# Mutating a nanobody against an Acidobacteriota Hfq-related protein

The target is an Hfq-related domain-containing protein from Acidobacteriota.

Target sequence: MGMGKRAAPPEQTNAENFYYQKQMQSRTPMVIVLRDGEEVHGIIEWYDKQCIKVNRENGEANLMIYKPAIKYMYKEGEGS

Starting nanobody, numbered sequentially along the chain: QVQLQESGGGLVQAGGSLRLSCAASGTTLSDKAAGWYRQAPGKERELVASISSFGLTDYADSVKGRFTISRDNAKNTVYLQMNSLKPEDTAVYYCAVGDVLYSRTEEAYDYWGQGTQVTVSS

Backbone model:
């Protein structure tokens, strides 16, 4: 049965922000795949509107990655 | 020139409450992440609570359930409500703000207040 009018859904969401914050709070190791095929492995330290700062281990430099360079990302161990 | 001014510290009995305020001038807090840090004598500065630019919060385990961080963008102010205070909460409390949406670390916080003393007597 149809309902009465509901408030319209929000026109903007925080889904991206929720994803980052969840992984950051859990210190989740991430795989970030860049558009040129390079994989970056690390933990997201901070982010703003344009960049994600990723901490890496094993003597590798930490990276500030500009978001347009990212093809996709996932939790390490999930998708291989 | 960005400045952060903490207020609301002082001496309080164990079990009591205080509310810290961090008023910003020279910038607008509404799109920035903020946090409260504290440093007791002889110890390293530690995160107490943080709030993202979009309002999600995180707390150190030692204060979870007792402290609440909040923001009032109309007043350009970040607050720390501290309830059920313990002598272990005695420290200088610092407000920090960064031009990021969220940060786990101090690295992203560009602006720091001078600190306000909180002393909890037993």

All structures and mutation effects described here are computed, not measured in experiments.

## Round 1: S52T

Ser52, in the nanobody's CDR2, only grazes Gln21 on a target helix. With threonine in its place, the predicted effect is strongly negative. No reliable binding pose emerges, so contacts cannot explain the result, though the added branch may fit poorly here.

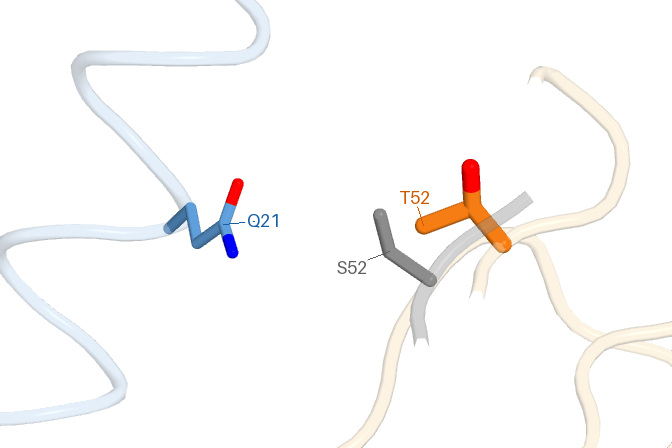
S52T beside target Gln21, with the old side chain in gray, the new one in orange and the target in blue. In every panel, a dashed line is a polar contact in that particular model; some don't hold up in repeat predictions, and the text doesn't count them.

## Round 2: T105R

Thr105 in CDR3 rests against Glu45 on a target strand and hydrogen-bonds to it. Arginine here is predicted to be severely damaging, and the complex can no longer be modelled with confidence. Its charge complements glutamate, but the long side chain may not fit where threonine does.

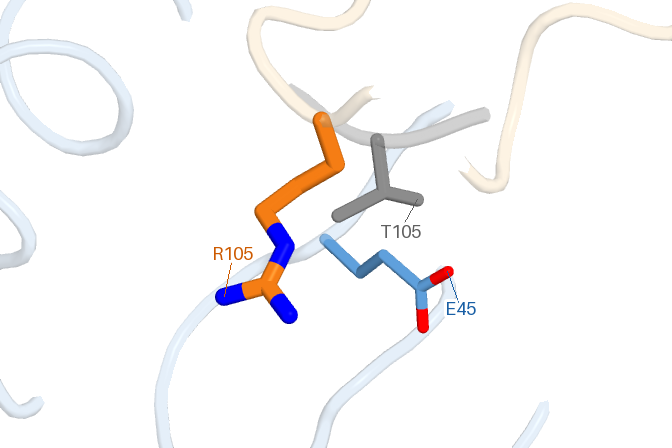
T105R shown with target Glu45.

## Round 3: L101Y

Leu101 in CDR3 forms a backbone-to-backbone hydrogen bond with target Tyr47 and packs against Tyr47, Asp48 and Lys49, where a strand runs into a loop. The tyrosine variant is predicted to bind more tightly and becomes the current lead.

Tyr101 keeps the same partners, while binder Leu56 and Asp58 lose touch with target Phe18 and Gln25, respectively. The contacts do not explain the gain, but a broad ring may cover this partly polar patch better than leucine.

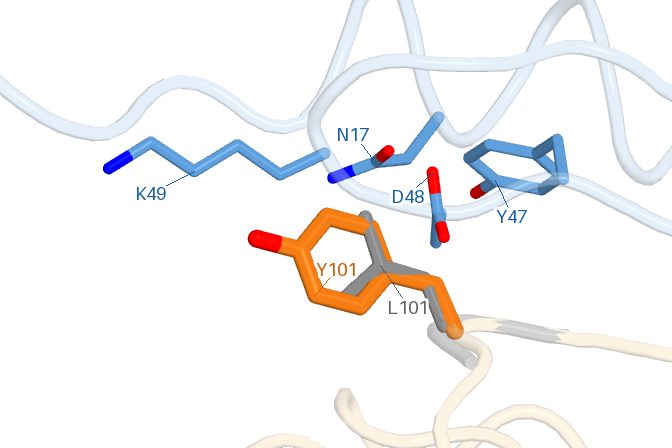
L101Y among target Asn17, Tyr47, Asp48 and Lys49.

## Round 4: S52L

In the current lead, binder Ser52 hydrogen-bonds to target Gln21. Changing it to leucine is predicted to be highly damaging and yields no credible pose. Leucine cannot make that bond and, like threonine, may be the wrong shape for the space.

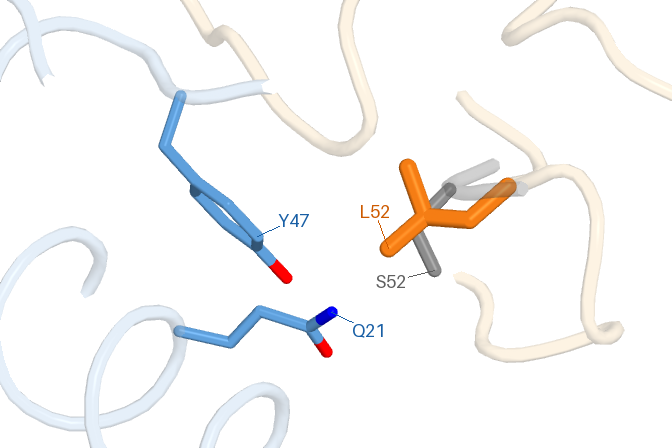
S52L near target Gln21 and Tyr47.

## Round 5: Y102Q

Tyr102 in CDR3 lies against the target's helical Gln21, Met24 and Gln25 and against Tyr47, with which it also shares a backbone hydrogen bond. With glutamine, the nanobody is predicted to bind much more weakly.

Gln102 keeps the backbone bond and adds a hydrogen bond to Tyr47, but no longer reaches Gln25. Among other shifts, binder Ser52 loses its bond to Gln21. A new polar contact apparently cannot replace a large ring wedged between helix and strand.

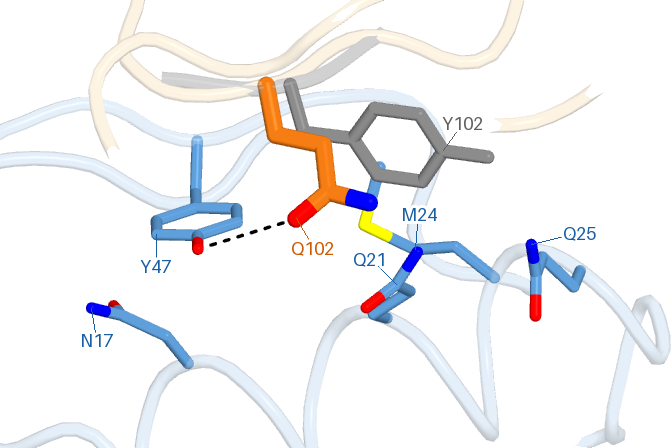
Y102Q with target Asn17, Gln21, Met24, Gln25 and Tyr47.

## Round 6: S103W

Ser103 in CDR3 makes only glancing contact with target Met24, Glu45 and Trp46. The predicted effect of tryptophan is sharply negative, with no dependable pose. Light contact need not mean spare room, and so large a side chain probably crowds the neighboring backbone pairing.

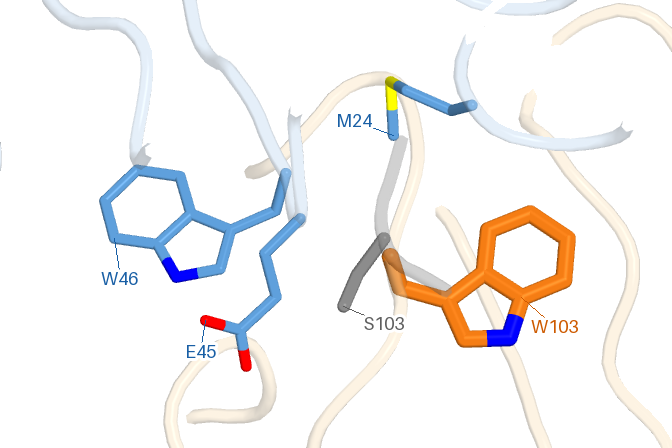
S103W next to target Met24, Glu45 and Trp46.

## Round 7: T105N

Asparagine replaces binder Thr105, which packs and hydrogen-bonds with target Glu45. This mutation is predicted to be very damaging.

Asn105 still touches Glu45, but the hydrogen bond is gone. Binder Ser103 gains contacts with the strand, while Val100 and Arg104 lose their packing on target Asp48 and Met24, respectively. Polarity alone seems insufficient, and the placement of threonine's hydroxyl likely matters.

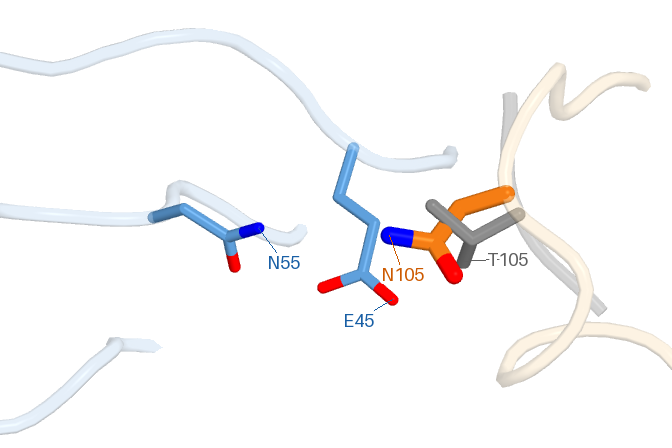
N in place of T at binder position 105 (T105N), with target Glu45 and Asn55.

## Round 8: Y102H

Binder Tyr102, which spans target Gln21, Met24, Gln25 and Tyr47, becomes histidine. Much weaker binding is predicted.

His102 retains the backbone bond and most of the packing but, like glutamine, falls short of Gln25. The site appears to need tyrosine's size and reach, which a smaller, more polar ring does not supply.

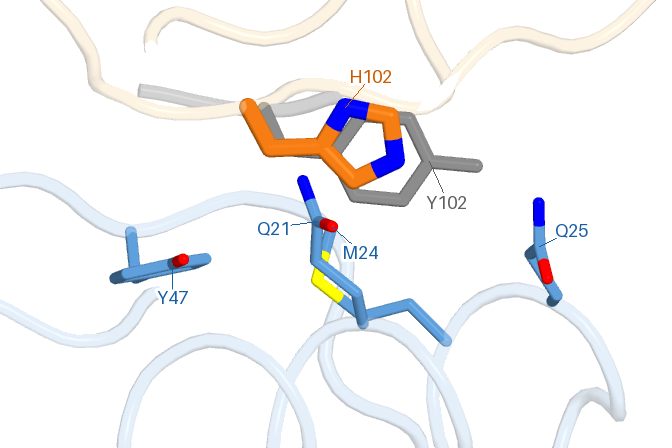
Y102H surrounded by target Gln21, Met24, Gln25 and Tyr47.

## Round 9: Y101S

Binder Tyr101 covers target Tyr47, Asp48 and Lys49 and bonds to the Tyr47 backbone. When it is cut back to serine, the predicted effect is negative.

Ser101 holds on to Tyr47, backbone bond included, but leaves Asp48 and Lys49, and neighboring Val100 also loses Asp48. Taken with the leucine result, this suggests that the position rewards covering the target's loop.

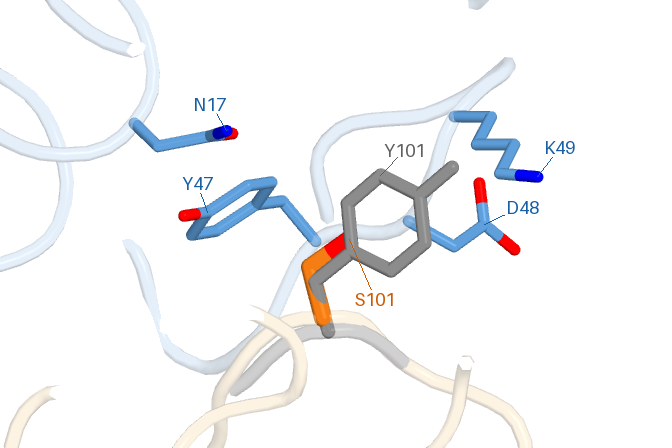
Y101S alongside target Asn17, Tyr47, Asp48 and Lys49.

## Round 10: T105H

Binder Thr105, the hydrogen-bonding partner of target Glu45, is exchanged for histidine. The variant is predicted to bind far more weakly.

His105 packs on Glu45 without bonding to it, and the backbone bond between binder Tyr102 and target Tyr47 disappears. Arginine, asparagine and histidine all fare poorly, which points to a need for threonine's compact shape and hydroxyl.

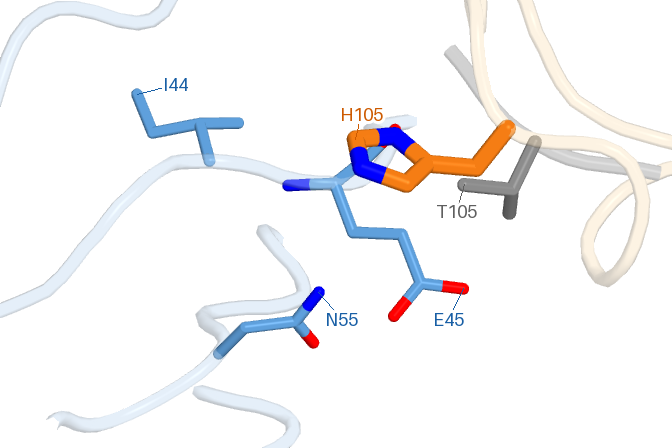
T105H with target Ile44, Glu45 and Asn55.

## Round 11: S52P

Binder Ser52, hydrogen-bonded to target Gln21, changes to proline. The mutation is predicted to be advantageous, and it joins L101Y in the current lead.

Pro52 simply packs against Gln21. The backbones of binder Phe54 and Leu56 now hydrogen-bond to that glutamine in place of their earlier packing on it, and Leu56 regains target Phe18. Proline restricts the backbone, so it may hold CDR2 in a bonding shape that threonine and leucine do not support.

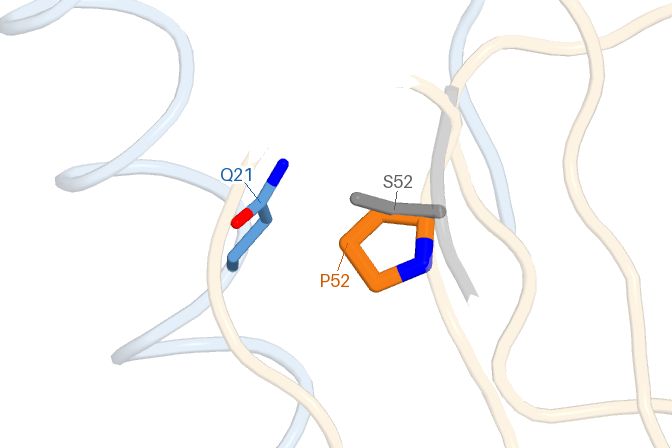
S52P beside target Gln21.

## Round 12: R104K

Arg104 in CDR3 packs on target Met24, pairs its backbone with that of Glu45, and hydrogen-bonds to target Asn55 and the Ile44 backbone. It also sits near the positively charged target Arg27. Lysine is predicted to be damaging here.

Lys104 keeps Met24 and the backbone pairing and adds contact with Gln25, but loses the bonds to Ile44 and Asn55. It probably suffers the same repulsion from Arg27 with less to offset it.

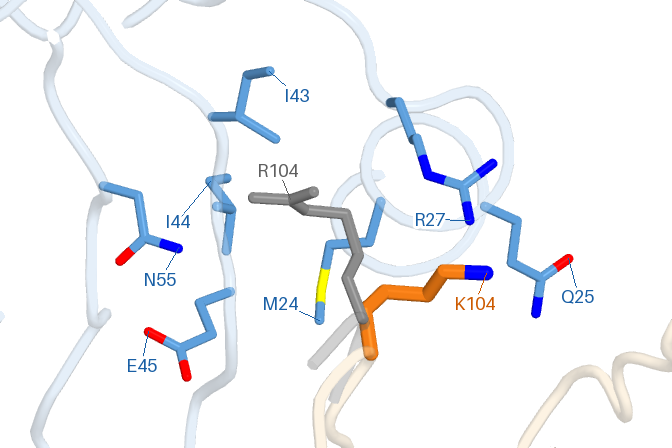
R104K among target Met24, Gln25, Arg27, Ile43, Ile44, Glu45 and Asn55.

## Round 13: D58P

Asp58 in CDR2 rests on target Gln25. With proline there, the design is predicted to bind more weakly.

Pro58 still touches Gln25, but binder Tyr102 loses a hydrogen bond that it makes to this residue in the current lead. Proline may disturb the local backbone enough to shift how Gln25 is held.

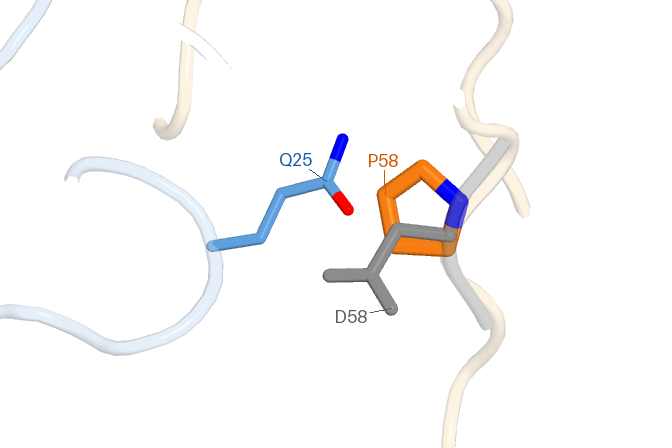
D58P next to target Gln25.

## Round 14: F54D

Phe54 in CDR2 packs against target Asn14 and Phe18, and its backbone hydrogen-bonds to Gln21. Aspartate has a strongly negative predicted effect.

Only the backbone bond survives at Asp54, and binder Leu56 also loses Phe18. A short, charged side chain is likely a poor partner for the target's aromatic ring, and the small hydrophobic cluster comes apart.

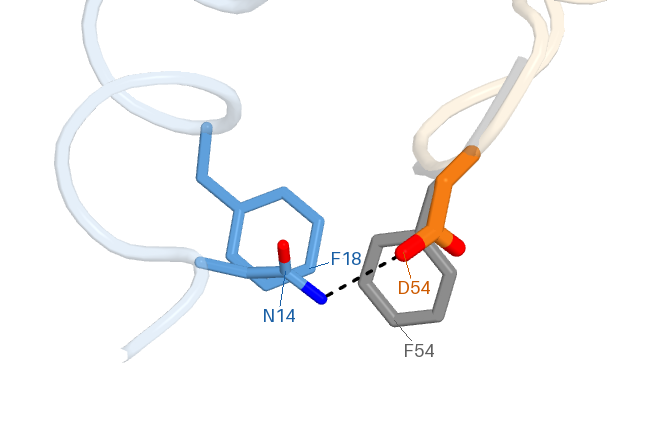
F54D with target Asn14 and Phe18.

## Round 15: P52K

Binder Pro52, which packs against target Gln21, is replaced by lysine. The change is predicted to be severely damaging.

Lys52 also touches Gln21, yet the backbone bonds from binder Phe54 and Leu56 to Gln21 vanish, as does that from Leu56 to Gln25. Extra packing by binder Arg104 does not compensate. This supports the idea that proline acts through the shape of the loop.

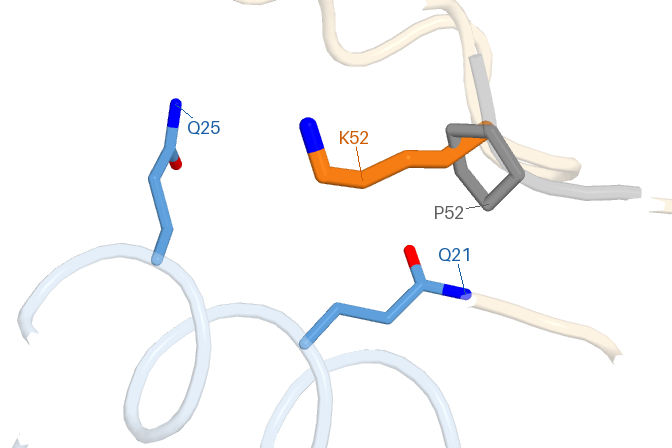
P52K near target Gln21 and Gln25.

## Round 16: R104I

Isoleucine takes the place of binder Arg104, which contacts target Met24, bonds to Ile44, Glu45 and Asn55, and lies close to Arg27. The predicted effect is positive, and R104I is carried forward with L101Y and S52P.

Ile104 keeps the backbone pairing with Glu45 and packs on Met24, Arg27 and Glu45. Like lysine, it gives up the bonds to Ile44 and Asn55, but it also removes the positive charge beside Arg27. That relief, along with nonpolar packing, plausibly outweighs the lost bonds.

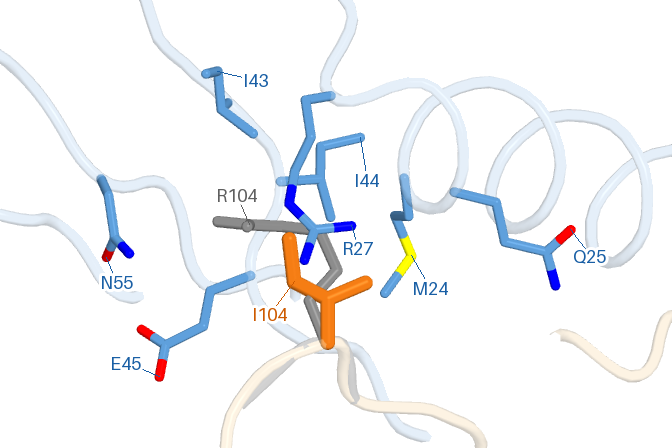
R104I among target Met24, Gln25, Arg27, Ile43, Ile44, Glu45 and Asn55.

## Round 17: L56I

Leu56 in CDR2 touches target Phe18, while its backbone hydrogen-bonds to Gln21 and Gln25. Isoleucine is predicted to be tolerated, with essentially no change, so the current lead keeps leucine.

Ile56 preserves these interactions and adds packing on Lys22 and Gln25. The extra contacts bring no evident gain, perhaps because either side chain covers Phe18 adequately.

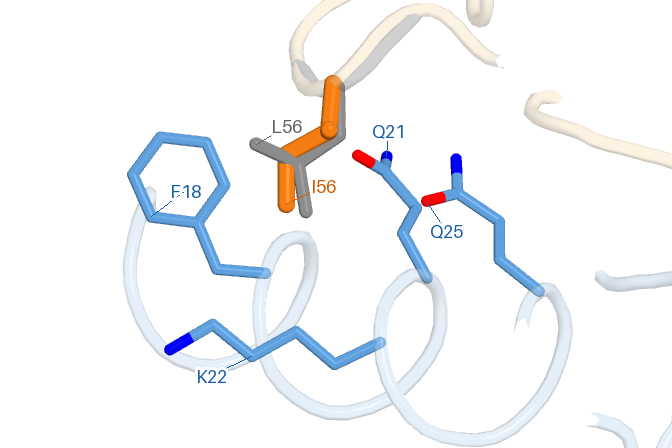
L56I with target Phe18, Gln21, Lys22 and Gln25.

## Round 18: L56A

Binder Leu56, with its packing on target Phe18 and backbone bonds to Gln21 and Gln25, is shortened to alanine. Weaker binding is predicted.

Ala56 retains only the bond to Gln25. Since leucine and isoleucine perform alike, the position seems to need enough hydrophobic bulk to reach Phe18, which may also steady the backbone against Gln21.

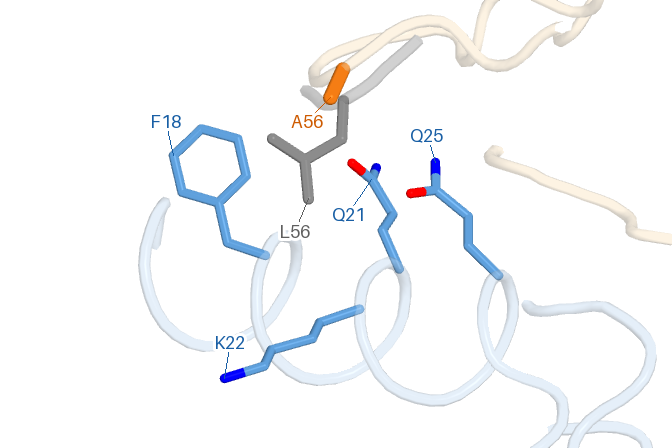
L56A with target Phe18, Gln21, Lys22 and Gln25.

## Round 19: P52Q

Glutamine replaces binder Pro52 against target Gln21. This variant is predicted to bind much more weakly.

Gln52 maintains that contact, and the backbone of binder Thr57 gains a bond to Gln25. However, binder Phe54 loses target Phe18 and picks up Asn17, and both Phe54 and Leu56 lose their backbone bonds to Gln21. As with lysine, a long, flexible residue appears unable to hold CDR2 in place.

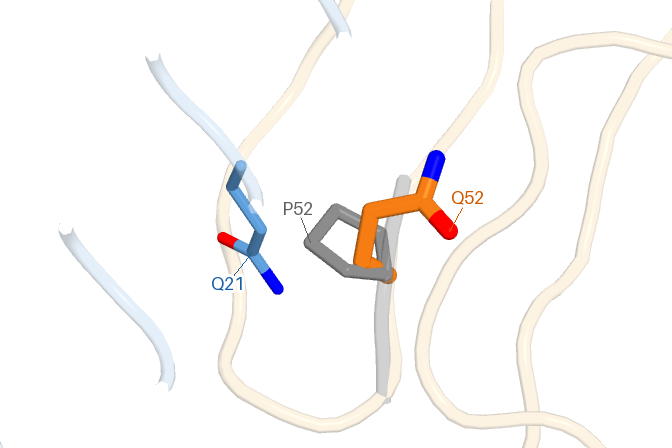
P52Q beside target Gln21.

## The resulting design

The best design carries S52P+L101Y+R104I. Its interface is modelled with confidence, and it is predicted to bind far more tightly than the starting nanobody.

Final sequence: QVQLQESGGGLVQAGGSLRLSCAASGTTLSDKAAGWYRQAPGKERELVASIPSFGLTDYADSVKGRFTISRDNAKNTVYLQMNSLKPEDTAVYYCAVGDVYYSITEEAYDYWGQGTQVTVSS

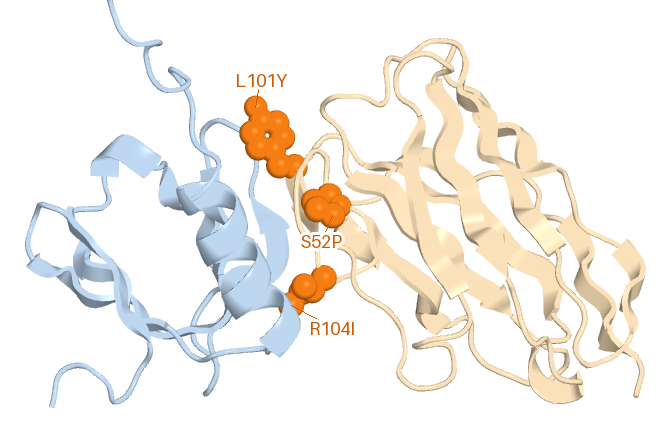
The whole final complex, with the target in pale blue, the nanobody in pale orange and the side chains that differ from the start as orange spheres.

## What this target wants from a binder

The predictions favor a CDR3 that pairs its backbone with the target's strand, at Tyr47 through binder positions 101 and 102 and at Glu45 through position 104. Tyrosine is preferred at 101 to cover target Tyr47, Asp48 and Lys49, and at 102 to bridge the strand and the helix as far as Gln25. Position 104 does best with uncharged, hydrophobic isoleucine against target Met24 and Arg27, and 105 with threonine bonded to Glu45.

Against the target's helix, the predictions favor proline at binder position 52, which appears to set up CDR2's backbone bonds to Gln21. Target Phe18 calls for hydrophobic partners: phenylalanine at 54 and leucine or isoleucine at 56.

The models argue against branched or long side chains at 52, aspartate at 54, proline at 58, great bulk at 103 and larger residues at 105. They also disfavor shrinking 56, 101 or 102, and placing a positive charge beside target Arg27.